Interviewer: The target is a BrnT family toxin from an unclassified Acidiphilium.

Target sequence: MIFEWNEAKRERVLTERGIDFLDLAASLFDGRAVITMPSRRGDEERFITIGLIEGRSFALVWVRRDEAIRLITARRARDGEERTYRTVHG

Starting nanobody, numbered sequentially along the chain: EVQLVESGGGLVQPGGSLRLSCAASGRTDGIYSMGWYRQAPGKGRELVAGIRVLTGSTGYADSVKGRFTISRDNAKNTLYLQMNSLRPEDTAVYYCAFLEVPPSATLGRAYLYWGQGTLVTVSS

Here is the predicted structure of the unmutated complex.
């Protein structure tokens, strides 16, 4: 599995939110139970993947690239997103 | 290219200990982080413990904190997981994973490698 990202964005998200979205992506795409929802921003189709890590829920925003996943940003999941995850995965 | 081989799984009684190993071969000069994951039957895969190569910083799932210790041997490119005070709920297939970030990449790019897993069964 191949990830790509803008390094300045990764540093900013880490500084402002305490989330390293590279580490988050490695965890969320490890085969664990997740939900993935499409999200449109302009002409680009984005995806939001929600999953649990150590009991805390996170949201990862990404896009498809040929053989890679382009990581855009990350945050804590919103209450509604966490509720949807738990409804699907119990 | 990195290839990973786990070992050290087996059957153990509750309260017992096991030490898992993950030997890496191939190009290892760009390894950013290493981790142990587990997957119990009928459940999703979860992170157990991780280590950052450059800082040595470690992290643990709450369910194993205080019982499991992640470590590495830089000279042998080997990752370890010492598991003490094992419980039946620790029963799972354990996988190692390495995240490679090439040293000279100006665009962030990373490669995730997985081992094939080693089974740990905790039962009386």
């Amino acid at each position: 599995m191949i990830f790509e990202w803008n390094e300045a964005k990764r540093e900013r998200v880490l500084t402002e939110r305490g989330i390293d979205f590279l580490d988050l992506a490695a965890s969320l795409f490890d085969g664990r139970a997740v939900i993935t929802m499409p999200s449109r921003r302009g002409d680009e189709e984005r995806f939001i993947t929600i999953g649990l890590i150590e009991g805390r829920s996170f949201a990862l925003v990404w896009v498809r690239r040929d053989e890679a996943i382009r990581l855009i940003t990350a945050r804590r999941a919103r209450d509604g997103e966490e509720r949807t995850y738990r409804t699907v995965h119990g | 290219e990195v290839q990973l081989v786990e070992s050290g799984g087996g059957l153990v009684q509750p309260g017992g200990s096991l030490r898992l190993s993950c030997a890496a071969s191939g190009r290892t000069d760009g390894i950013y982080s290493m981790g142990w994951y587990r997957q119990a039957p009928g459940k999703g895969r979860e992170l157990v413990a991780g280590i950052r190569v450059l800082t040595g910083s470690t992290g643990y799932a709450d369910s194993v904190k205080g019982r499991f210790t992640i470590s590495r041997d830089n000279a042998k490119n080997t990752l370890y997981l010492q598991m003490n005070s094992l419980r039946p709920e620790d029963t799972a297939v354990y996988y190692c994973a390495f995240l490679e970030v090439p040293p000279s990449a100006t665009l962030g790019r990373a490669y995730l490698y997985w081992g094939q897993g080693t089974l740990v069964t905790v039962s009386s």

Designer: The structures and binding effects here are all model predictions, and experiments might show something different.

Interviewer: The first trial combines R52E and R109F. The binder's R52, in CDR2, forms salt bridges with target D20 and D23, while R109, in CDR3, pairs with target E4 and rests against I2. Would this variant lose its grip?

Designer: Yes, its predicted grip loosens greatly, and no reliable pose emerges. Glutamate would face two acids, and phenylalanine cannot form a salt bridge. Either mutation could be responsible.

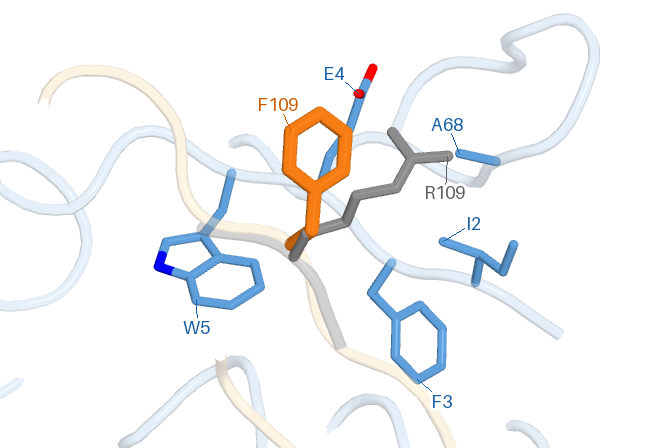
R109F near target I2 and E4, with the old side chain gray, the new one orange and target residues blue. Here and below, any dashes link polar atoms that lie close in one sampled model; the text counts only contacts that most of the models share.

Interviewer: Does R109Y alone, replacing that partner of target E4 and I2, compromise recognition?

Designer: Yes, predicted recognition is worse, with no dependable placement. Tyrosine offers a ring and a hydroxyl but no positive charge, which suggests that the pairing with E4 matters.

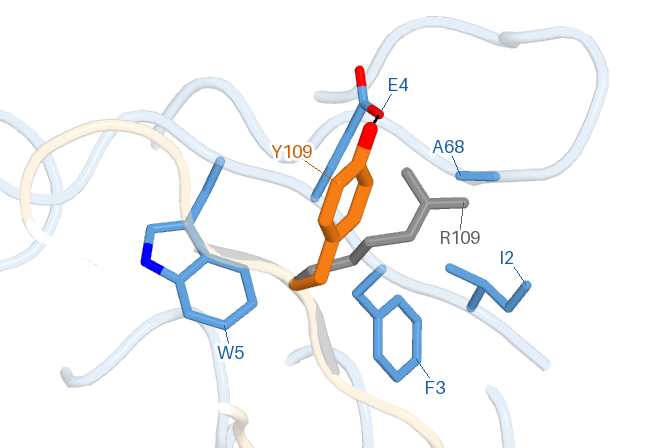
R109Y beside target I2 and E4.

Interviewer: In CDR3, A110 makes a backbone hydrogen bond with target F3 and nestles against F3, W5 and L22. Will the target be bound less tightly after A110F?

Designer: Yes, far less tightly in the prediction, and the pose becomes uncertain. A phenyl ring probably cannot fit there without pushing the paired backbones apart.

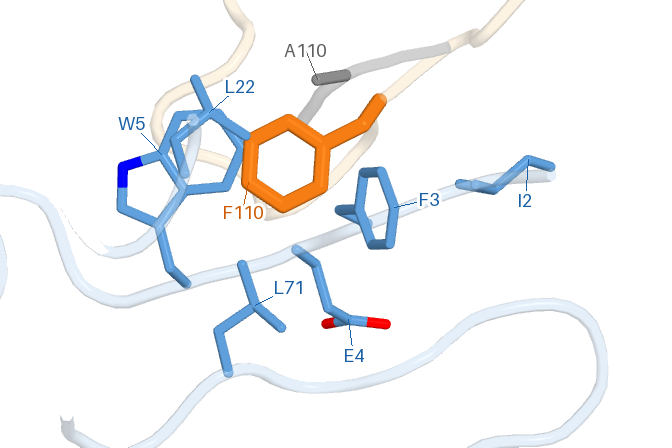
A110F laid onto the parent's pose, among target F3, W5 and L22.

Interviewer: Does A110V, a smaller addition against the same three target residues, improve recognition?

Designer: No, computed recognition worsens sharply, again without a settled pose. Even two extra methyl groups seem too much, so this hydrophobic site appears to be full with alanine.

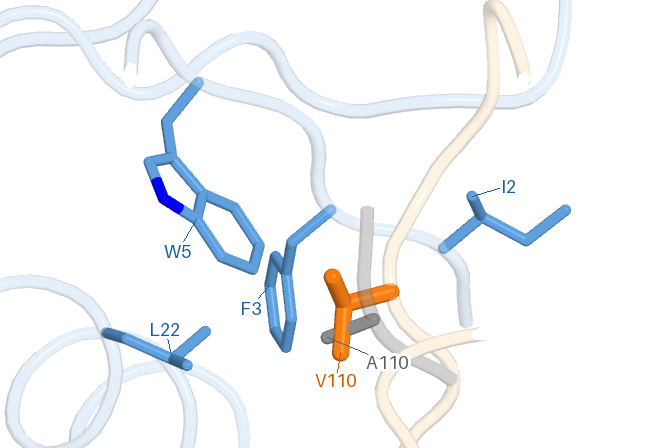
A110V placed on the parent's pose, near target F3, W5 and L22.

Interviewer: G108, also in CDR3, bonds backbone to backbone with target W5. Would G108W bind better or worse than the parent?

Designer: Worse, by the prediction, and it has no convincing pose. Glycine may allow a close approach or a backbone shape that bulky tryptophan cannot manage.

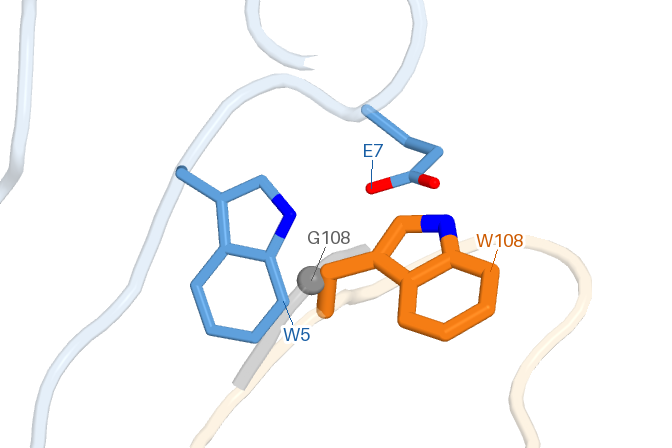
G108W near target W5 and E7.

Interviewer: Y111 in CDR3 lies against target I2. Is Y111N predicted to improve on the parent?

Designer: No, they are roughly equal, so the starting design remains the parent. Asparagine only grazes target M1 and I2, while binder L107 picks up contact with W5. The ring at 111 seems dispensable.

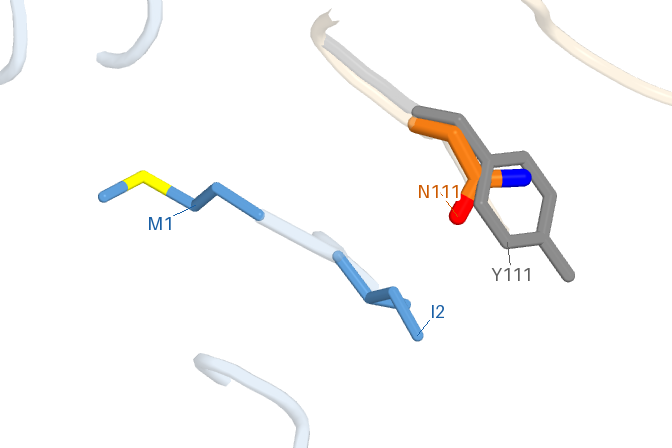
Y111N beside target M1 and I2.

Interviewer: Y32 in CDR1 hydrogen-bonds to target D20 and leans on L22. Would Y32L loosen the grip?

Designer: Yes, the modelled grip weakens, and the placement is no longer trustworthy. Leucine is hydrophobic enough for L22 but cannot hydrogen-bond through its side chain, and this patch probably wants both abilities.

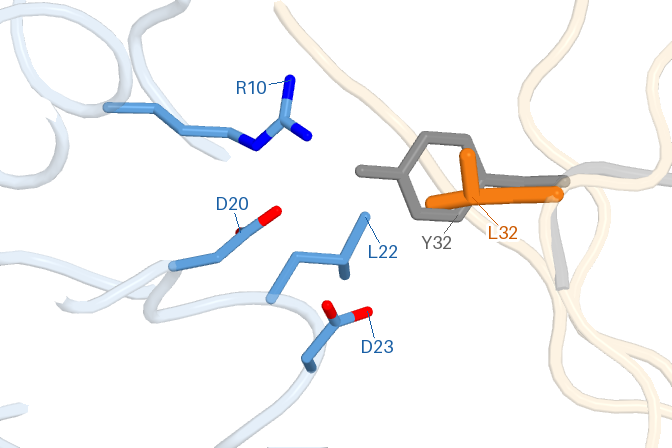
Y32L near target R10, D20, L22 and D23.

Interviewer: Next come S33L and R109H. S33 in CDR1 just brushes target D23, and R109 meets E4 and I2. Does the pair compromise recognition?

Designer: Yes, recognition is predicted to suffer, with no clear pose. Histidine is shorter than arginine and mostly neutral, so a lost salt bridge would fit the other results at 109. The leucine may contribute too.

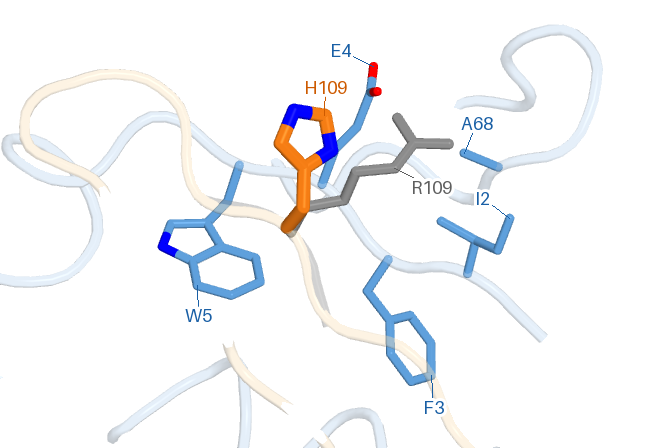
R109H beside target I2 and E4.

Interviewer: Now S33A with L112Y. S33 has that light touch on target D23, while L112 in CDR3 contacts F3 and bonds to the backbone of M1. Will the target be bound less tightly?

Designer: No, it is predicted to be bound more tightly, and this becomes the parent. Y112 keeps both contacts, reaches target A26 and hydrogen-bonds to its backbone. A33 makes no lasting contact. Binder Y32 gains hydrogen bonds to R10 and D23, while R52 loses D20 and R109 loses I2. Tyrosine's longer reach is a plausible cause, though the two mutations aren't separated.

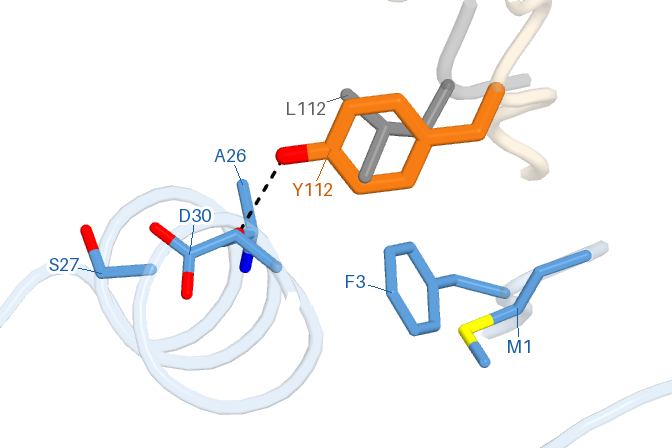
L112Y near target M1, F3 and A26.

Interviewer: In this parent, R52 forms a salt bridge only with target D23. Does R52K improve recognition?

Designer: Yes, predicted recognition improves greatly, and the mutation is carried forward. Lysine makes the same salt bridge, so the contacts don't explain so large a gain. Its compact charged tip may simply suit a single aspartate.

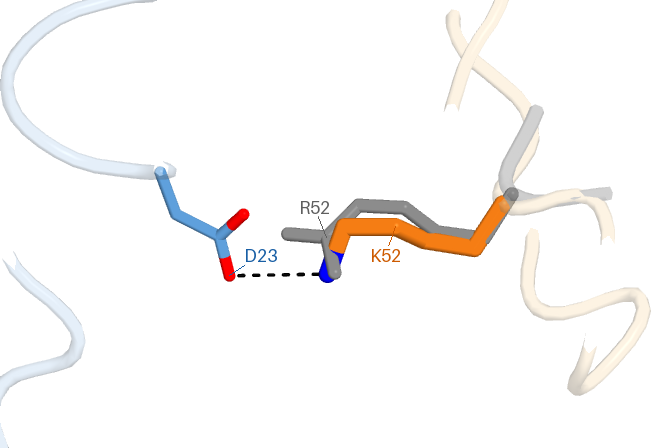
R52K beside target D23.

Interviewer: L99 in CDR3 sits against target F3 and L22. Would L99S bind better or worse than the parent?

Designer: Much worse in the model, which finds no reliable pose. Small, polar serine would likely leave a gap beside two hydrophobic side chains.

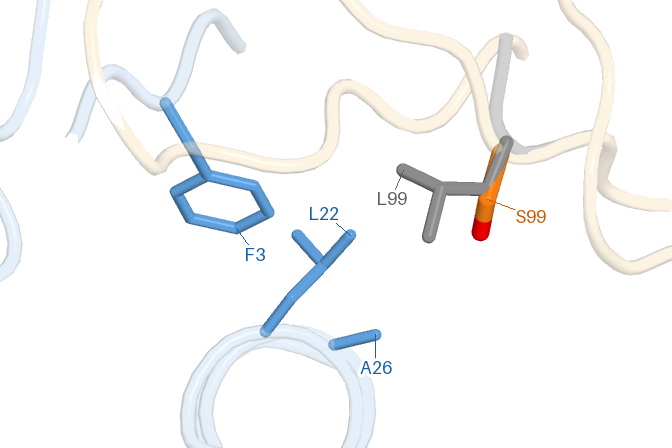
L99S laid onto the parent's pose, near target F3, L22 and A26.

Interviewer: A110 still holds the backbone of target F3 and touches F3 and W5. Is A110E predicted to be an improvement?

Designer: No, it is a large step backward, with the pose left uncertain. Glutamate would bury a charge among aromatic rings, but since valine and phenylalanine also fare badly, size is the likeliest shared problem.

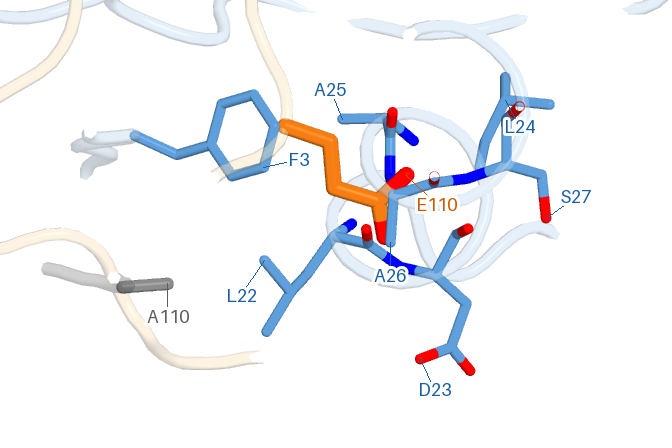
A110E placed on the parent's pose, near target F3, L22 and A26.

Interviewer: Take V101L with Y112W. V101 in CDR3 touches target W5. Y112 lies against M1, F3 and A26 and bonds to the backbones of M1 and A26. Would the grip loosen?

Designer: Yes, the computed grip loosens severely, and no placement is convincing. Both mutations add bulk, and tryptophan lacks tyrosine's hydroxyl. Crowding at either site could explain it.

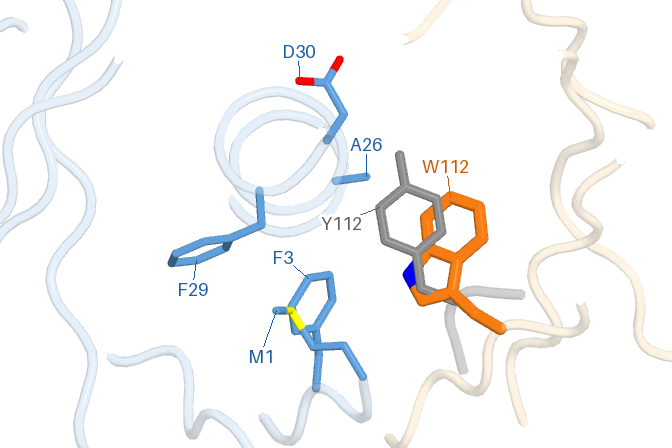
Y112W near target M1, F3 and A26.

Interviewer: L107 in CDR3 skims target W5 and R70, and Y112 has the contacts just described. Does L107S with Y112L compromise recognition?

Designer: Yes, predicted recognition falls a long way. S107 skims the same residues. L112 keeps F3 and the M1 backbone bond but no longer reaches A26. Binder Y32 regains D20 and R109 regains I2, evidently without making up the loss. This fits a preference for tyrosine at 112, although S107 may share the blame.

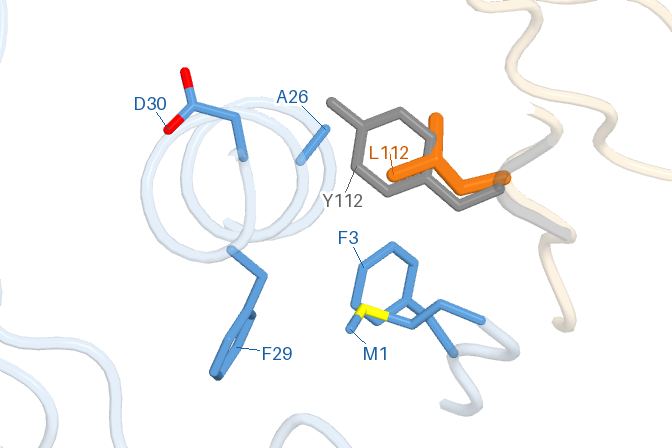
Y112L near target M1, F3 and A26.

Interviewer: Now Y32R accompanies Y112W. Y32 hydrogen-bonds to target R10 and D23 and rests on L22 and D23, while Y112 spans M1, F3 and A26. Will binding be less tight?

Designer: Yes, it is expected to be far less tight. R32 finds no stable contact, perhaps because target R10 repels it. W112 touches F3 and A26 but loses both hydrogen bonds, and binder L99 slips off F3. Neither mutation is isolated, but both remove a tyrosine that combines packing with hydrogen bonding.

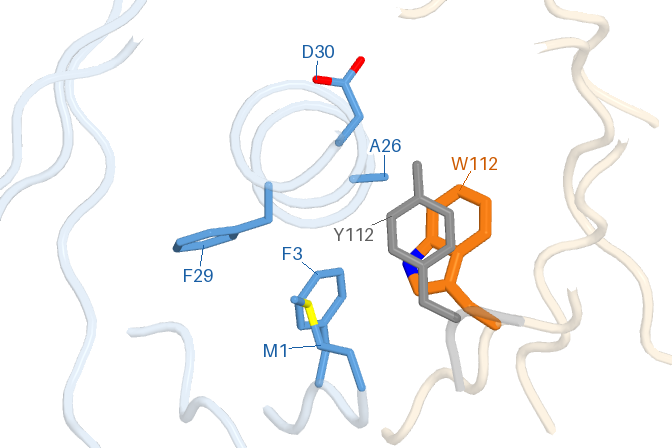
Y112W alongside target M1, F3 and A26.

Interviewer: Y111 still lies against target I2. Does Y111E improve recognition?

Designer: Yes, modelled recognition improves, making this the new parent. E111 still touches I2. Framework residue L47 now meets target D30, including a backbone hydrogen bond, and R109 regains I2. Meanwhile L99 loses F3, and Y112 loses its bonds to M1 and A26. Glutamate makes no salt bridge with the target, so the gain may come from the binder settling differently.

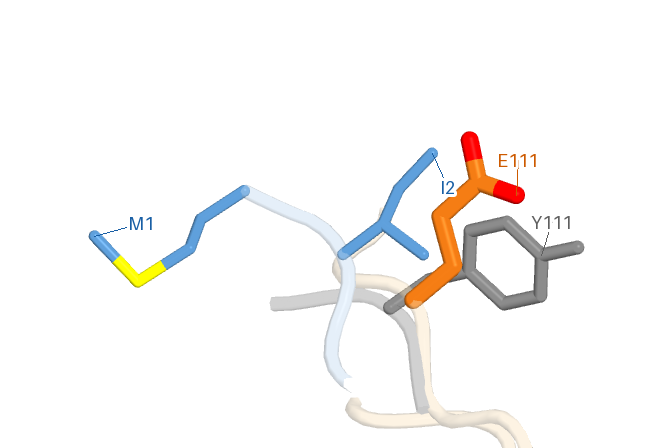
Y111E beside target M1 and I2.

Interviewer: P103 in CDR3 has no persistent contact with the target. Would P103I bind better or worse than the parent?

Designer: Far worse, according to the prediction. Isoleucine makes no lasting contact either, and binder Y112 even recovers its bond to M1, so contacts don't account for the drop. Proline restricts the backbone, and replacing it may disturb the loop's shape.

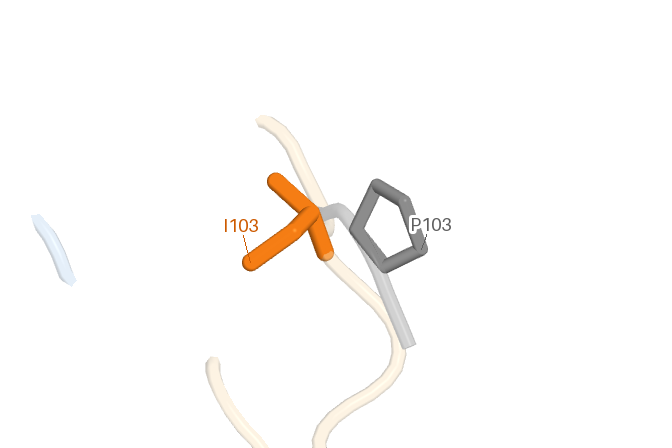
P103I, with no target residue close enough to be drawn.

Interviewer: And P102S together with P103I? Neither proline steadily touches the target. Is the pair predicted to improve on the parent?

Designer: Yes, it is an improvement, and both mutations are kept. S102 stays clear of the target, but I103 now rests against target E7. Since P103I alone does badly, serine probably frees the loop to bring isoleucine into place. What P102S would do alone is unknown.

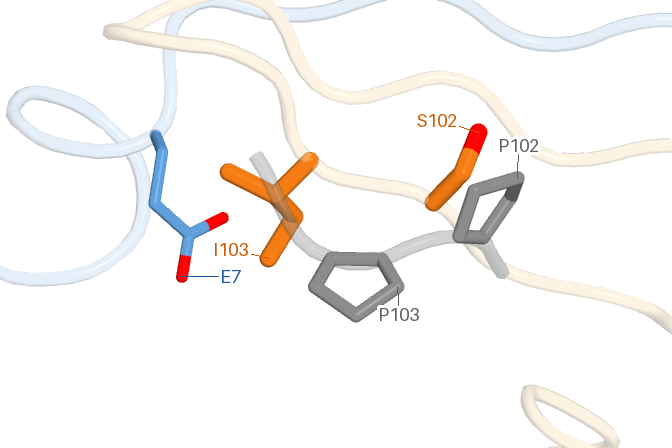
P102S and P103I, with target E7.

Interviewer: Which design is best overall?

Designer: That one, carrying S33A, R52K, P102S, P103I, Y111E and L112Y. It is predicted to bind far better than the start, with a confidently modelled interface.

Its sequence is: EVQLVESGGGLVQPGGSLRLSCAASGRTDGIYAMGWYRQAPGKGRELVAGIKVLTGSTGYADSVKGRFTISRDNAKNTLYLQMNSLRPEDTAVYYCAFLEVSISATLGRAEYYWGQGTLVTVSS

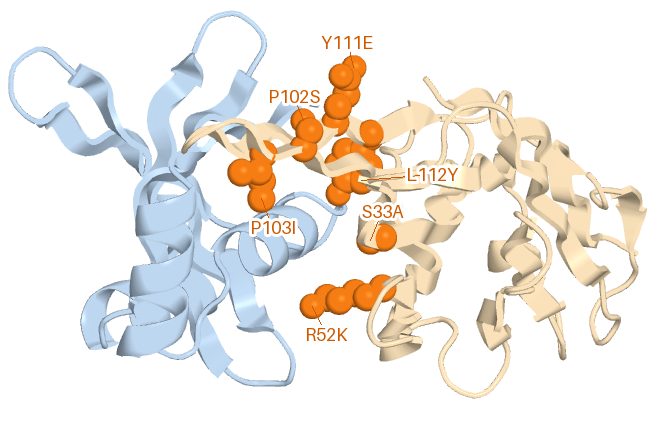
The whole final complex, with the target pale blue, the binder pale orange and side chains that differ from the start as orange spheres.

Interviewer: What does this target want from a binder?

Designer: The predictions favor a CDR3 that runs along the target's N-terminal strand, with backbone hydrogen bonds from binder A110 to F3, G108 to W5 and T106 to E7. Position 110 should stay tiny, and glycine is preferred to tryptophan at 108. Arginine at 109 supplies the charge for target E4.

Around that pairing, they favor hydrophobic cover, with binder V101 on W5 and Y112 on F3. Leucine is preferred to serine at 99, though its contacts fade in later designs. On the helical patch, tyrosine at 32 suits target L22 and D23, and lysine at 52 pairs with D23. Position 111 is more tolerant, with glutamate doing best and accompanied by a framework contact between L47 and target D30. Isoleucine at 103 is favored only alongside serine at 102.

The predictions argue against bulk at 108 or 110, uncharged rings at 109, leucine at 32 and swapping P103 for isoleucine alone. An acid at 52, arginine at 32 and tryptophan at 112 also look unfavorable, though that evidence comes only from paired mutations.